Recognition of a putative quinol monooxygenase by an antibody Fv

The target is a putative quinol monooxygenase from an uncultured Oscillibacter species, possibly one domain of it.

Target sequence: MIILHVSYTLKDPRQRSFFCAALAEEGVLSATRREEGCREYRLFFPADREEEAFLLEIWDDPVSMAAHKATKQFYRLQELKTGYVLATAVKKYELPGIAH

Starting design: VH: QVQLQQPGAELVRPGASVKLSCKASGYTFTPPALNWFKQRPDQGLEWIGRIFTKLGVIHYNQKFKDKAILTVDRSSSTAYMQLSSLTSEDSAVYYCTRSRYDIETGRLTDYWGQGTSVTVSS VL: DVVMTQTPLSLPVSLGDQASISCRSSQTLGKNNLFNSLHWYLQKPGQSPKLLIYKVSNRFSGVPDRFSGSGSGTDFTLKISRVEAEDLGVYFCSQALFFPITFGGGTKLEIK

A model of the two together, with the target as the first chain:
């Protein structure tokens, strides 16, 4: 099981809500959540940092993550980031898988 | 079929404000974003901003942030752009547009209103 | 802002000619179509702009196959293989990768 803590620093803090709304409205979030091996894909606003958005990703395995990076929703996220995001920081945590 | 209905013309005085309407029909007014553009014959097309109608979230072109205010009225399926402190530089055709690419279906939609011609006359 | 420069400003043609319109961006718009939001519009007199080509090379629904788009980086081209009377008007390129969204100044396709 792979957990990603993705921190976005926005170019303009006033546009954080628009960036996240665009991901929702265009189907990027919902299409990613339906991918095989996606356990969690959720955006959060840090309460004390208006310039930041946080994306929690949980994937079954490296194969699922590699497949995700070839999807239309992944490429659309990268395209939107070019317009809104100044910097991206990723922390990766690898845990033993949990059977459901 | 989606239509974006705009009034054809507005004649306004310098220094006044005008509120331009964009009424959607033939479609529920959720969730797509509406864009607004300004067109002058000598300066082409300029993007004013975009509003997500469901959430009311707005992205302004910084050039227009003190000129334009975007709003939406869901009950009437109408979007509005208010232009303030009008000058001759604001005389233009103003378009509202709806464009959406649905990642899951692969369909693109692109609708333009017929435009409102605003004339600022001293 | 990303400046979009179109050439030529006016393109006189005879019906049946090939036509080619150029659009150059002041910044690289990406190396492939998945990262590129370069679009082409046609505006006929008295009408709103209509989308022809999106993401460099994709024809919008109902656009005839005589229209094609190509390019990458900073240089993009719209081609019309055989100009018909309905193709006359002003063509705009636009980019929507960087904000604000910006347009070229237009190219008027007109009869010689």
């Amino acid at each position: 099981m792979i957990i990603l803590h993705v921190s976005y620093t926005l170019k303009d803090p006033r546009q954080r809500s628009f960036f996240c709304a665009a991901l929702a409205e265009e189907g990027v979030l919902s299409a990613t959540r339906r991918e095989e091996g996606c356990r969690e894909y959720r955006l959060f606003f840090p309460a004390d940092r208006e310039e930041e958005a946080f994306l929690l990703e949980i994937w079954d395995d490296p194969v699922s993550m590699a497949a995700h990076k070839a999807t239309k929703q992944f490429y659309r996220l990268q395209e939107l980031k070019t317009g809104y995001v100044l910097a991206t920081a990723v922390k990766k945590y690898e845990l033993p898988g949990i059977a459901h | 079929q989606v239509q974006l209905q705009q009034p054809g013309a507005e004649l306004v005085r310098p220094g006044a404000s005008v509120k331009l309407s964009c009424k959607a029909s033939g479609y529920t007014f959720t969730p797509p974003a509406l864009n607004w553009f300004k067109q002058r014959p000598d300066q082409g097309l300029e993007w004013i901003g975009r509003i997500f109608t469901k959430l009311g979230v707005i992205h302004y072109n910084q050039k227009f942030k003190d000129k334009a205010i975007l709003t939406v009225d869901r009950s009437s399926s109408t979007a509005y752009m208010q232009l303030s402190s009008l000058t001759s530089e604001d005389s233009a055709v103003y378009y509202c547009t709806r464009s959406r690419y649905d990642i899951e279906t692969g369909r693109l939609t692109d609708y333009w209103g017929q435009g409102t011609s605003v004339t600022v006359s001293s | 802002d990303v400046v979009m420069t179109q050439t030529p400003l006016s393109l006189p043609v005879s019906l049946g000619d090939q036509a080619s319109i150029s659009c150059r961006s002041s910044q690289t718009l990406g190396k492939n179509n998945l990262f590129n939001s370069l679009h082409w519009y046609l505006q006929k007199p008295g009408q709103s702009p209509k989308l022809l080509i999106y993401k460099v090379s994709n024809r919008f629904s109902g656009v005839p196959d005589r229209f094609s788009g190509s390019g990458s980086g900073t240089d993009f081209t719209l081609k019309i293989s055989r100009v018909e009377a309905e193709d006359l008007g002003v063509y705009f390129c636009s980019q929507a990768l960087f904000f604000p969204i910006t347009f070229g100044g237009g190219t008027k396709l007109e009869i010689k």

All structures and binding outcomes here are computed, and none is measured. The prefixes H: and L: mark the antibody's heavy and light chains, each numbered sequentially; target residues carry no prefix.

The starting design lies across a largely helical surface. CDR-H2 covers Phe18, Ala21 and Glu25, while CDR-H3 reaches Arg34 and the stretch from Lys72 to Arg76. The light chain meets Tyr75, Glu79, Thr82 and Tyr84. Each variant is made from, and compared with, the baseline, the best design so far.

1. The substitutions are H:Val57→Ala and H:Arg107→Lys. The CDR-H2 valine rests on Ser17, Phe18 and Ala21; the CDR-H3 arginine has no lasting contact. The predicted verdict is neutral, and the baseline stays. Alanine still reaches Ser17 and Phe18, and lysine stays clear of the target, so the lost Ala21 contact appears inexpensive.

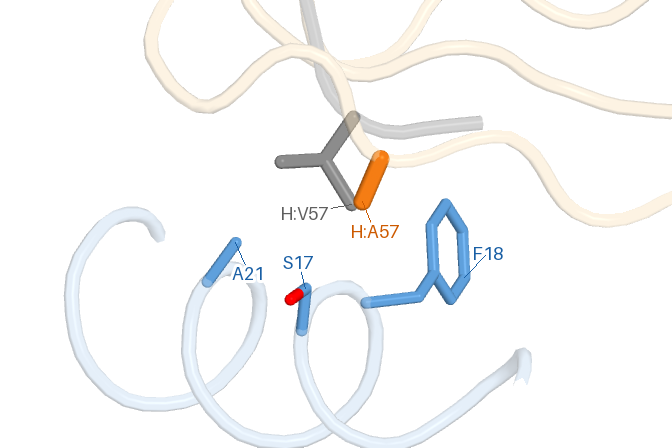
H:Val57→Ala beside Ser17, Phe18 and Ala21, with the old side chain gray, the new orange and target residues blue. Only one of the repeated predictions is pictured each time, with dashes for its possible hydrogen bonds; some don't hold up in repeat predictions, and the text doesn't count them.

2. H:Phe52→Tyr accompanies L:Leu34→Lys. The CDR-H2 phenylalanine contacts Phe18, Ala21 and Glu25, and the CDR-L1 leucine contacts Tyr75. Predicted binding moves upward, and both substitutions enter the baseline. The tyrosine hydrogen-bonds to Glu26, the backbone at H:Thr53 and H:Lys54 now bonds to Glu25, and the lysine only grazes Tyr75. Polar partners for this acidic patch plausibly explain the gain, though neither substitution is isolated.

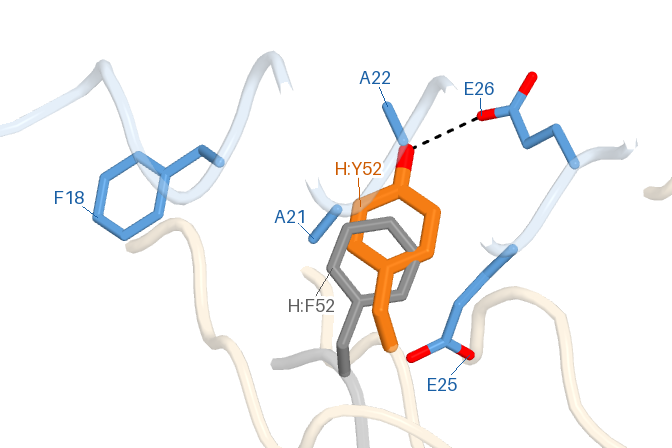
H:Phe52→Tyr with Phe18, Ala21, Ala22, Glu25 and Glu26.

3. H:Lys54→Tyr is paired with H:Glu104→Asp. The lysine lies against Glu25 and bonds to it through the backbone; the CDR-H3 glutamate forms a salt bridge with Arg34. As modelled, the variant is a far weaker binder, and it is dropped. No reliable placement emerges. Losing a positive charge beside the acidic patch may contribute, but there are no contacts to confirm this.

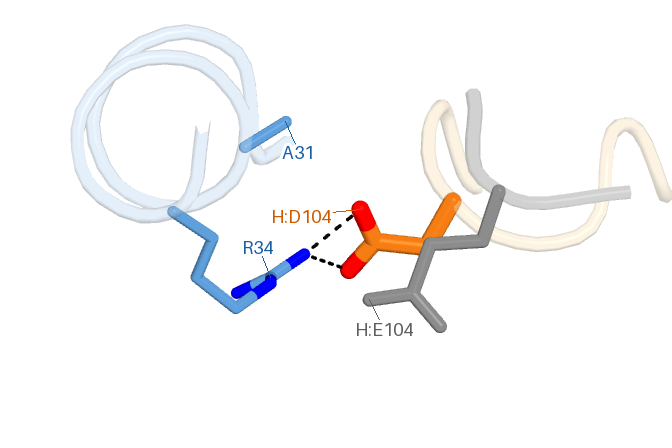
H:Glu104→Asp near Ala31 and Arg34.

4. L:Phe35→Leu comes with L:Phe99→Pro. The first ring, in CDR-L1, touches Tyr75, Gln78 and Glu79; the second, in CDR-L3, touches Gly83 and Tyr84. The computed verdict is a gain, and this becomes the baseline. Leucine gives up Glu79, which L:Leu97 now contacts, and proline keeps both its partners. Proline may stiffen the loop in a shape that suits Gly83 and Tyr84.

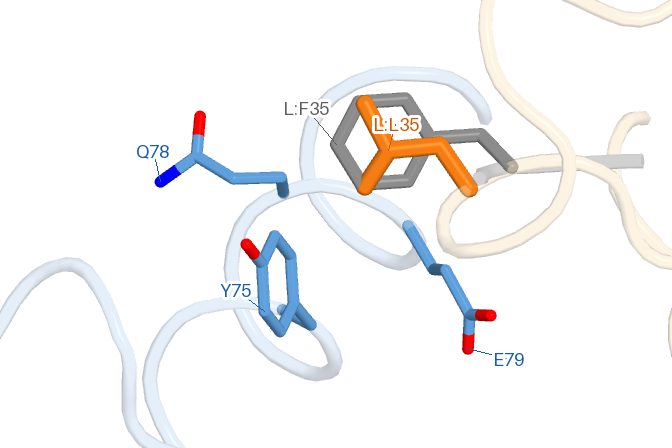
L:Phe35→Leu beside Tyr75, Gln78 and Glu79.

5. This variant carries H:Leu55→Pro and L:Leu97→Ile. The heavy-chain leucine contacts Ala21 and Glu25, with a backbone hydrogen bond to the latter; the light-chain leucine contacts Glu79 and Thr82. The predicted direction is downward, so neither is kept. The antibody sits differently, with the proline disengaged and the isoleucine brushing Gln15 and Phe18. Proline lacks an amide hydrogen, which could cost the bond to Glu25.

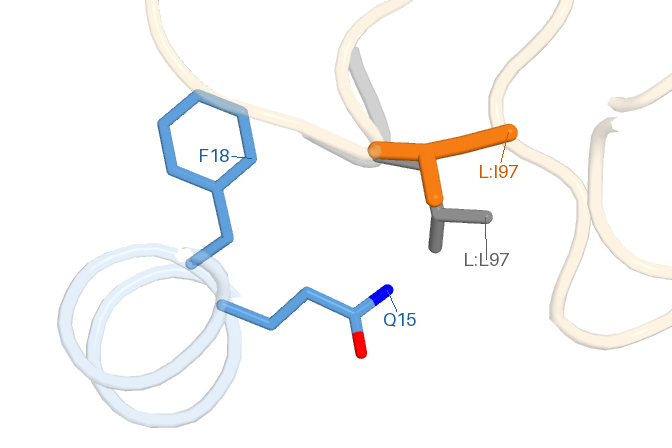
L:Leu97→Ile near Gln15 and Phe18, with the two designs superposed.

6. H:Ile58→Thr joins L:Pro99→Thr. The CDR-H2 isoleucine only skims Phe18, whereas the proline sits against Gly83 and Tyr84. The modelled variant seems a much weaker binder and is set aside. Its position on the target is uncertain. The proline has more contact to lose, making its replacement the likelier cause.

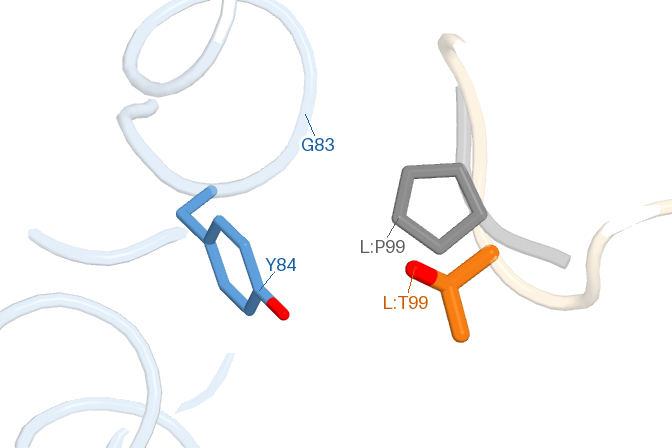
L:Pro99→Thr beside Gly83 and Tyr84.

7. H:Glu104→Asp is combined with L:Leu35→Phe. The glutamate pairs with Arg34, and the leucine touches Tyr75 and Gln78. The prediction is a gain, and both are carried forward. Aspartate keeps the salt bridge, the restored ring reaches Glu79 again, and H:Arg50 and H:Tyr52 pick up Phe18. In hindsight, the tyrosine looks the likelier liability in variant 3, and the proline the likelier asset in variant 4.

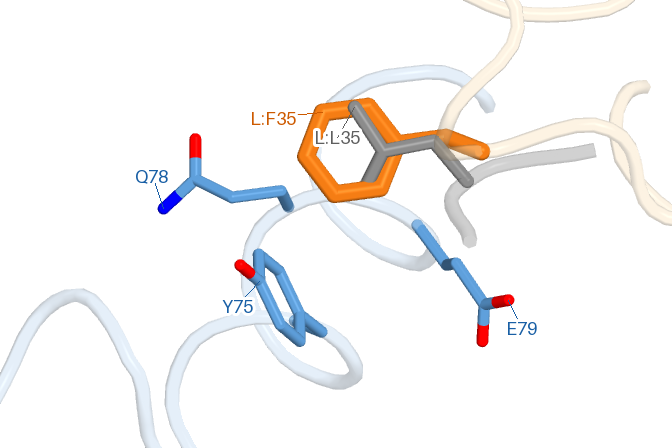
L:Leu35→Phe beside Tyr75, Gln78 and Glu79.

8. The substitutions are H:Leu55→Ser and H:Asp110→Glu. The leucine lies on Ala21 and Glu25, bonding to Glu25 through its backbone; the CDR-H3 aspartate makes no regular contact. Computed binding shifts upward, giving a new baseline. Serine keeps the backbone bond and adds another hydrogen bond to Glu25, while L:Lys34 now bonds to Tyr75. H:Glu110 stays off the target, so the likelier explanation is a small hydroxyl suiting the carboxylate.

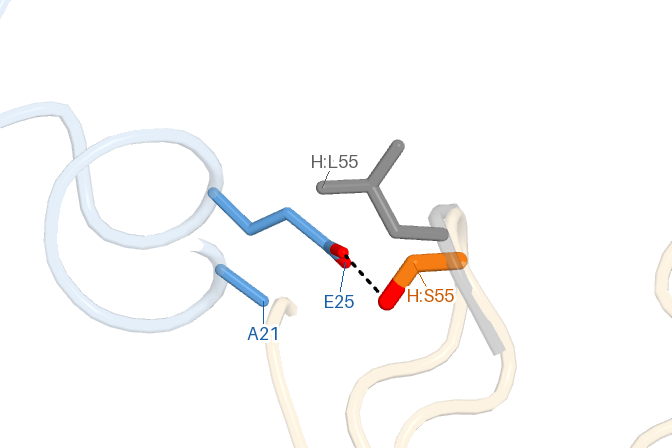
H:Leu55→Ser beside Ala21 and Glu25.

9. H:Ser55→Thr accompanies H:Gly106→Pro. The serine bonds twice to Glu25, and the CDR-H3 glycine lightly touches Lys72. The variant is modelled as a far weaker binder and is discarded. No dependable complex is found. Threonine's branch may crowd the CDR-H2 turn, or proline may deny CDR-H3 a conformation that glycine allows.

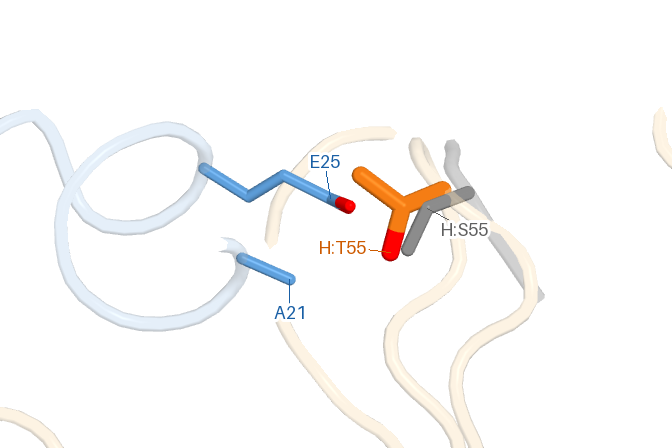
H:Ser55→Thr near Ala21 and Glu25, with the two designs superposed.

10. H:Lys54→Arg is paired with H:Ser99→Thr. The lysine contacts Glu25, while the CDR-H3 serine has no consistent partner. The predicted verdict is neutral, leaving the baseline in place. Arginine preserves the charge, packing and backbone bond, and threonine remains out of contact. Light-chain hydrogen bonds to Tyr75 and Glu79 disappear without evident cost.

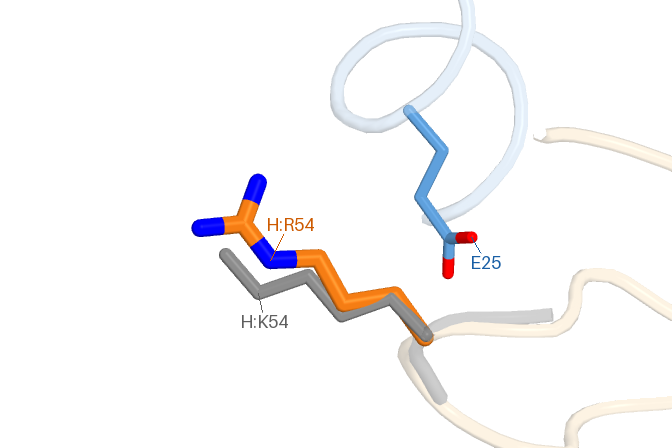
H:Lys54→Arg beside Glu25.

11. H:Lys54→Arg now comes with H:Ile58→Ala. The lysine engages Glu25, and the isoleucine grazes Gln15 and Phe18. Predicted binding moves in neither clear direction, and the baseline stands. Both new residues reproduce the old contacts, suggesting that the bulk of H:Ile58 contributes little.

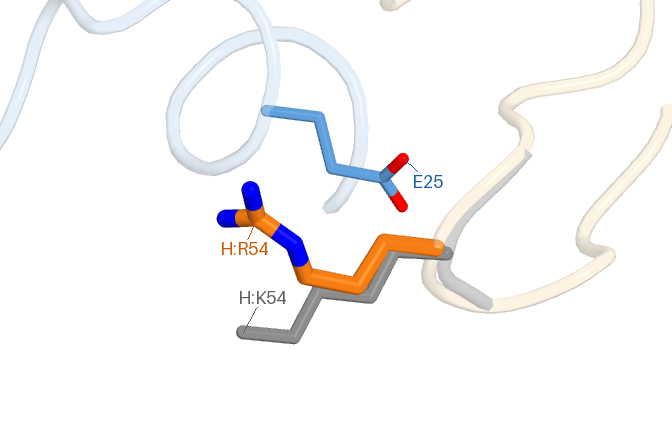
H:Lys54→Arg against Glu25.

12. H:His59→Ser joins L:Leu97→Gln. The CDR-H2 histidine contacts Gln15, Phe18 and Tyr84 and hydrogen-bonds to the last; the leucine rests on Glu79 and Thr82. In the modelled complex the variant seems a much weaker binder, and it is not retained. Serine bonds to Gln15 and keeps Phe18 but loses Tyr84, while glutamine bonds to Thr82. These new hydrogen bonds apparently cannot replace the lost packing.

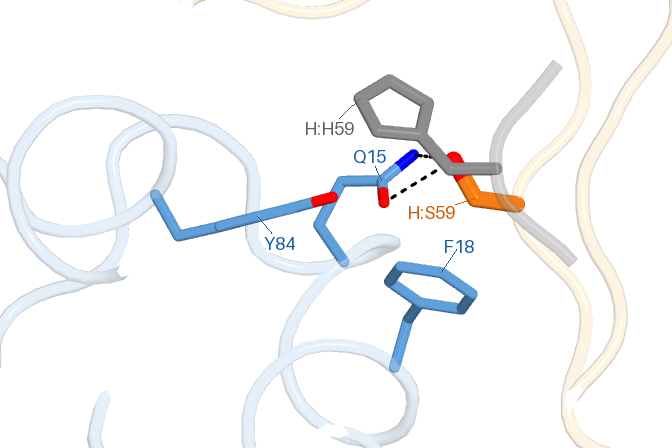
H:His59→Ser with Gln15, Phe18 and Tyr84.

13. This variant carries H:Tyr101→Phe and L:Lys34→Pro. The CDR-H3 tyrosine lies against Arg76, and the lysine packs against and bonds to Tyr75. The computed verdict is a loss, so the baseline holds. Phenylalanine touches Lys72 instead, and proline leaves the target. Either the missing hydroxyl or the shorter, constrained CDR-L1 residue could loosen the hold on this helix.

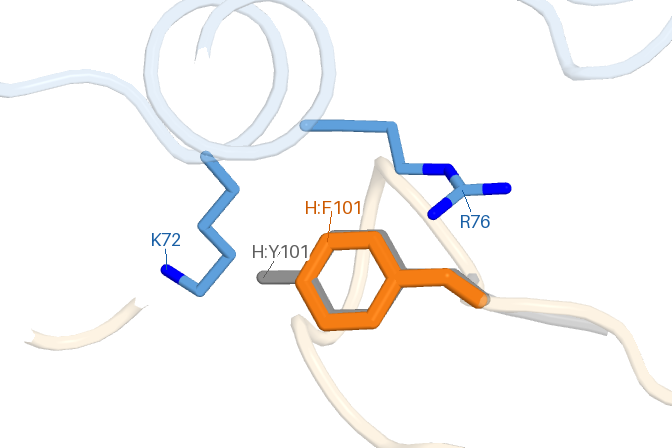
H:Tyr101→Phe near Lys72 and Arg76.

14. H:Tyr52→Ile accompanies H:Thr53→Asp. The tyrosine spans Phe18, Ala22, Glu25 and Glu26, bonding to Glu26; the threonine's backbone bonds to Glu25. Predicted binding moves sharply downward, and both are dropped. The antibody finds no convincing placement. Removing the ring and its hydroxyl while adding a negative charge beside two glutamates offers two plausible causes.

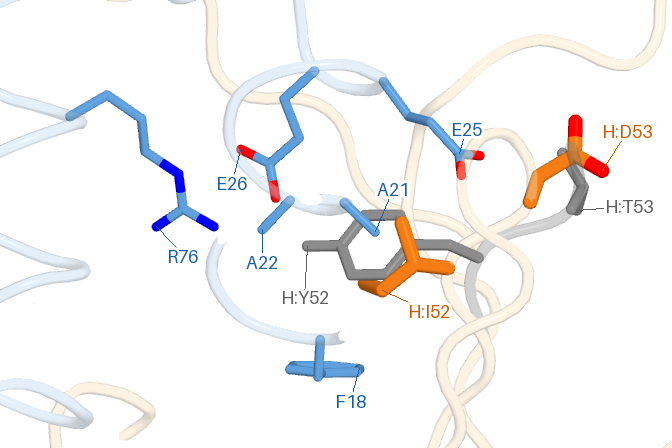
H:Tyr52→Ile and H:Thr53→Asp near Phe18, Glu25 and Glu26, with the two designs superposed.

15. H:Ile58→Met is paired with L:Phe98→Val. The isoleucine brushes Gln15 and Phe18, and the CDR-L3 phenylalanine rests on Thr82. As modelled, the variant seems a weaker binder, and the baseline remains. Methionine skims Phe18, valine only grazes Gly83, and light-chain hydrogen bonds to Tyr75 and Glu79 vanish. Since H:Ile58 tolerates alanine, losing the ring on Thr82 is the likelier cause.

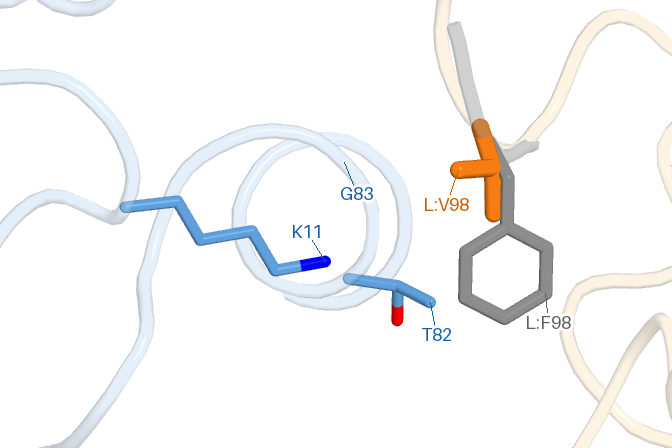
L:Phe98→Val near Lys11, Thr82 and Gly83.

16. H:Lys54→Arg is combined with H:Arg107→Lys. The lysine contacts Glu25, and the arginine has no regular partner. The predicted verdict is neutral, and the baseline is unchanged. The contacts also stay the same, consistent with either basic residue serving at both positions.

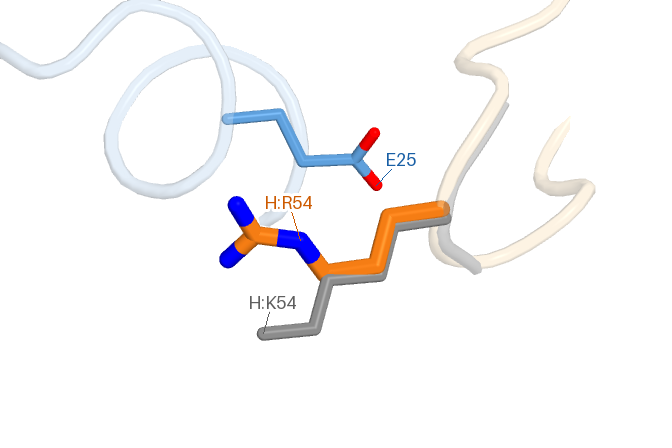
H:Lys54→Arg next to Glu25.

17. H:His59→Ile comes with L:Lys55→Asn. The histidine contacts Gln15, Phe18 and Tyr84, while the CDR-L2 lysine forms a salt bridge with Glu79. The computed direction is steeply downward, and neither is kept. The antibody shifts, isoleucine meets Ser17 and Phe18, and asparagine disengages. Losing both the Tyr84 hydrogen bond and the Glu79 bridge probably outweighs a new bridge from H:Asp104 to Lys72.

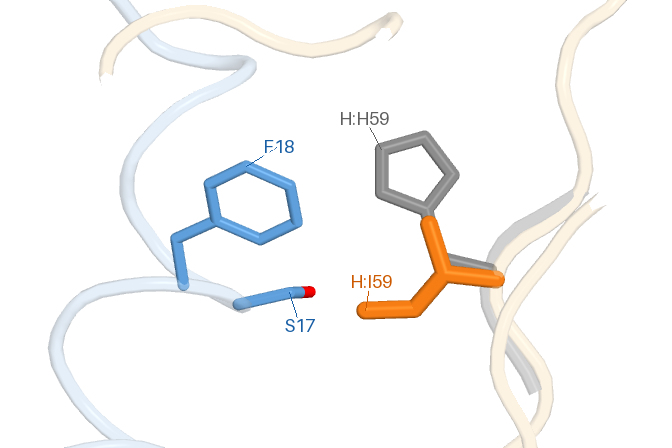
H:His59→Ile near Ser17 and Phe18, with the two designs superposed.

The best design overall is variant 8, predicted to bind far better than the start and with a confidently modelled interface. Its new residues are H:Tyr52, H:Ser55, H:Asp104, H:Glu110, L:Lys34 and L:Pro99.

Final design: VH: QVQLQQPGAELVRPGASVKLSCKASGYTFTPPALNWFKQRPDQGLEWIGRIYTKSGVIHYNQKFKDKAILTVDRSSSTAYMQLSSLTSEDSAVYYCTRSRYDIDTGRLTEYWGQGTSVTVSS VL: DVVMTQTPLSLPVSLGDQASISCRSSQTLGKNNKFNSLHWYLQKPGQSPKLLIYKVSNRFSGVPDRFSGSGSGTDFTLKISRVEAEDLGVYFCSQALFPPITFGGGTKLEIK

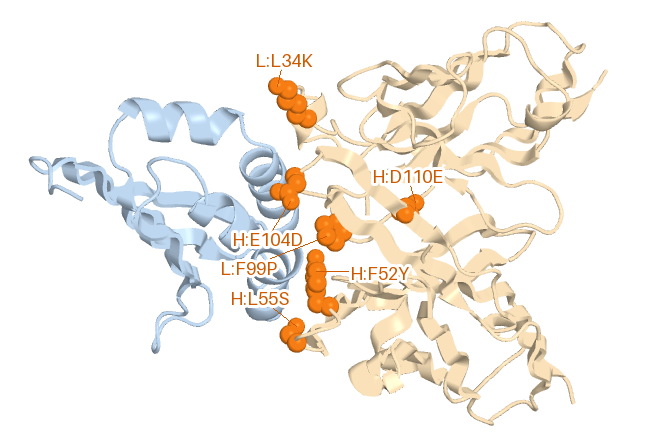
The whole final complex, with the target pale blue, the binder pale orange and side chains that differ from the start as orange spheres.

The predictions favor a binder that meets Glu25 and Glu26 with hydrogen-bond donors and positive charge: H:Tyr52, H:Ser55, a basic residue at H:54, the backbone from H:53 to H:55, and H:Arg50, which pairs with Glu26. Next to this patch, they favor H:His59 reaching across Phe18 and Tyr84.

Along the stretch from Tyr75 to Tyr84, the predictions favor close packing by H:Tyr101, L:Phe35, L:Leu97, L:Phe98 and L:Pro99. L:Lys34 adds a hydrogen bond to Tyr75, and L:Ser37 and L:Lys55 supply polar partners for Glu79. Either acidic residue appears acceptable at H:104, although its bridge to Arg34 is not a steady feature of the final complex. H:57, H:58 and H:107 show some latitude.

The predictions disfavor variants that put an acid at H:53, tyrosine at H:54, threonine at H:55 or L:99, or proline at H:55, H:106 or L:34. The same holds for those replacing H:Tyr52, H:His59, L:Leu97, L:Phe98 or L:Lys55. Every substitution is tested in a pair, so these preferences for single positions remain inferences.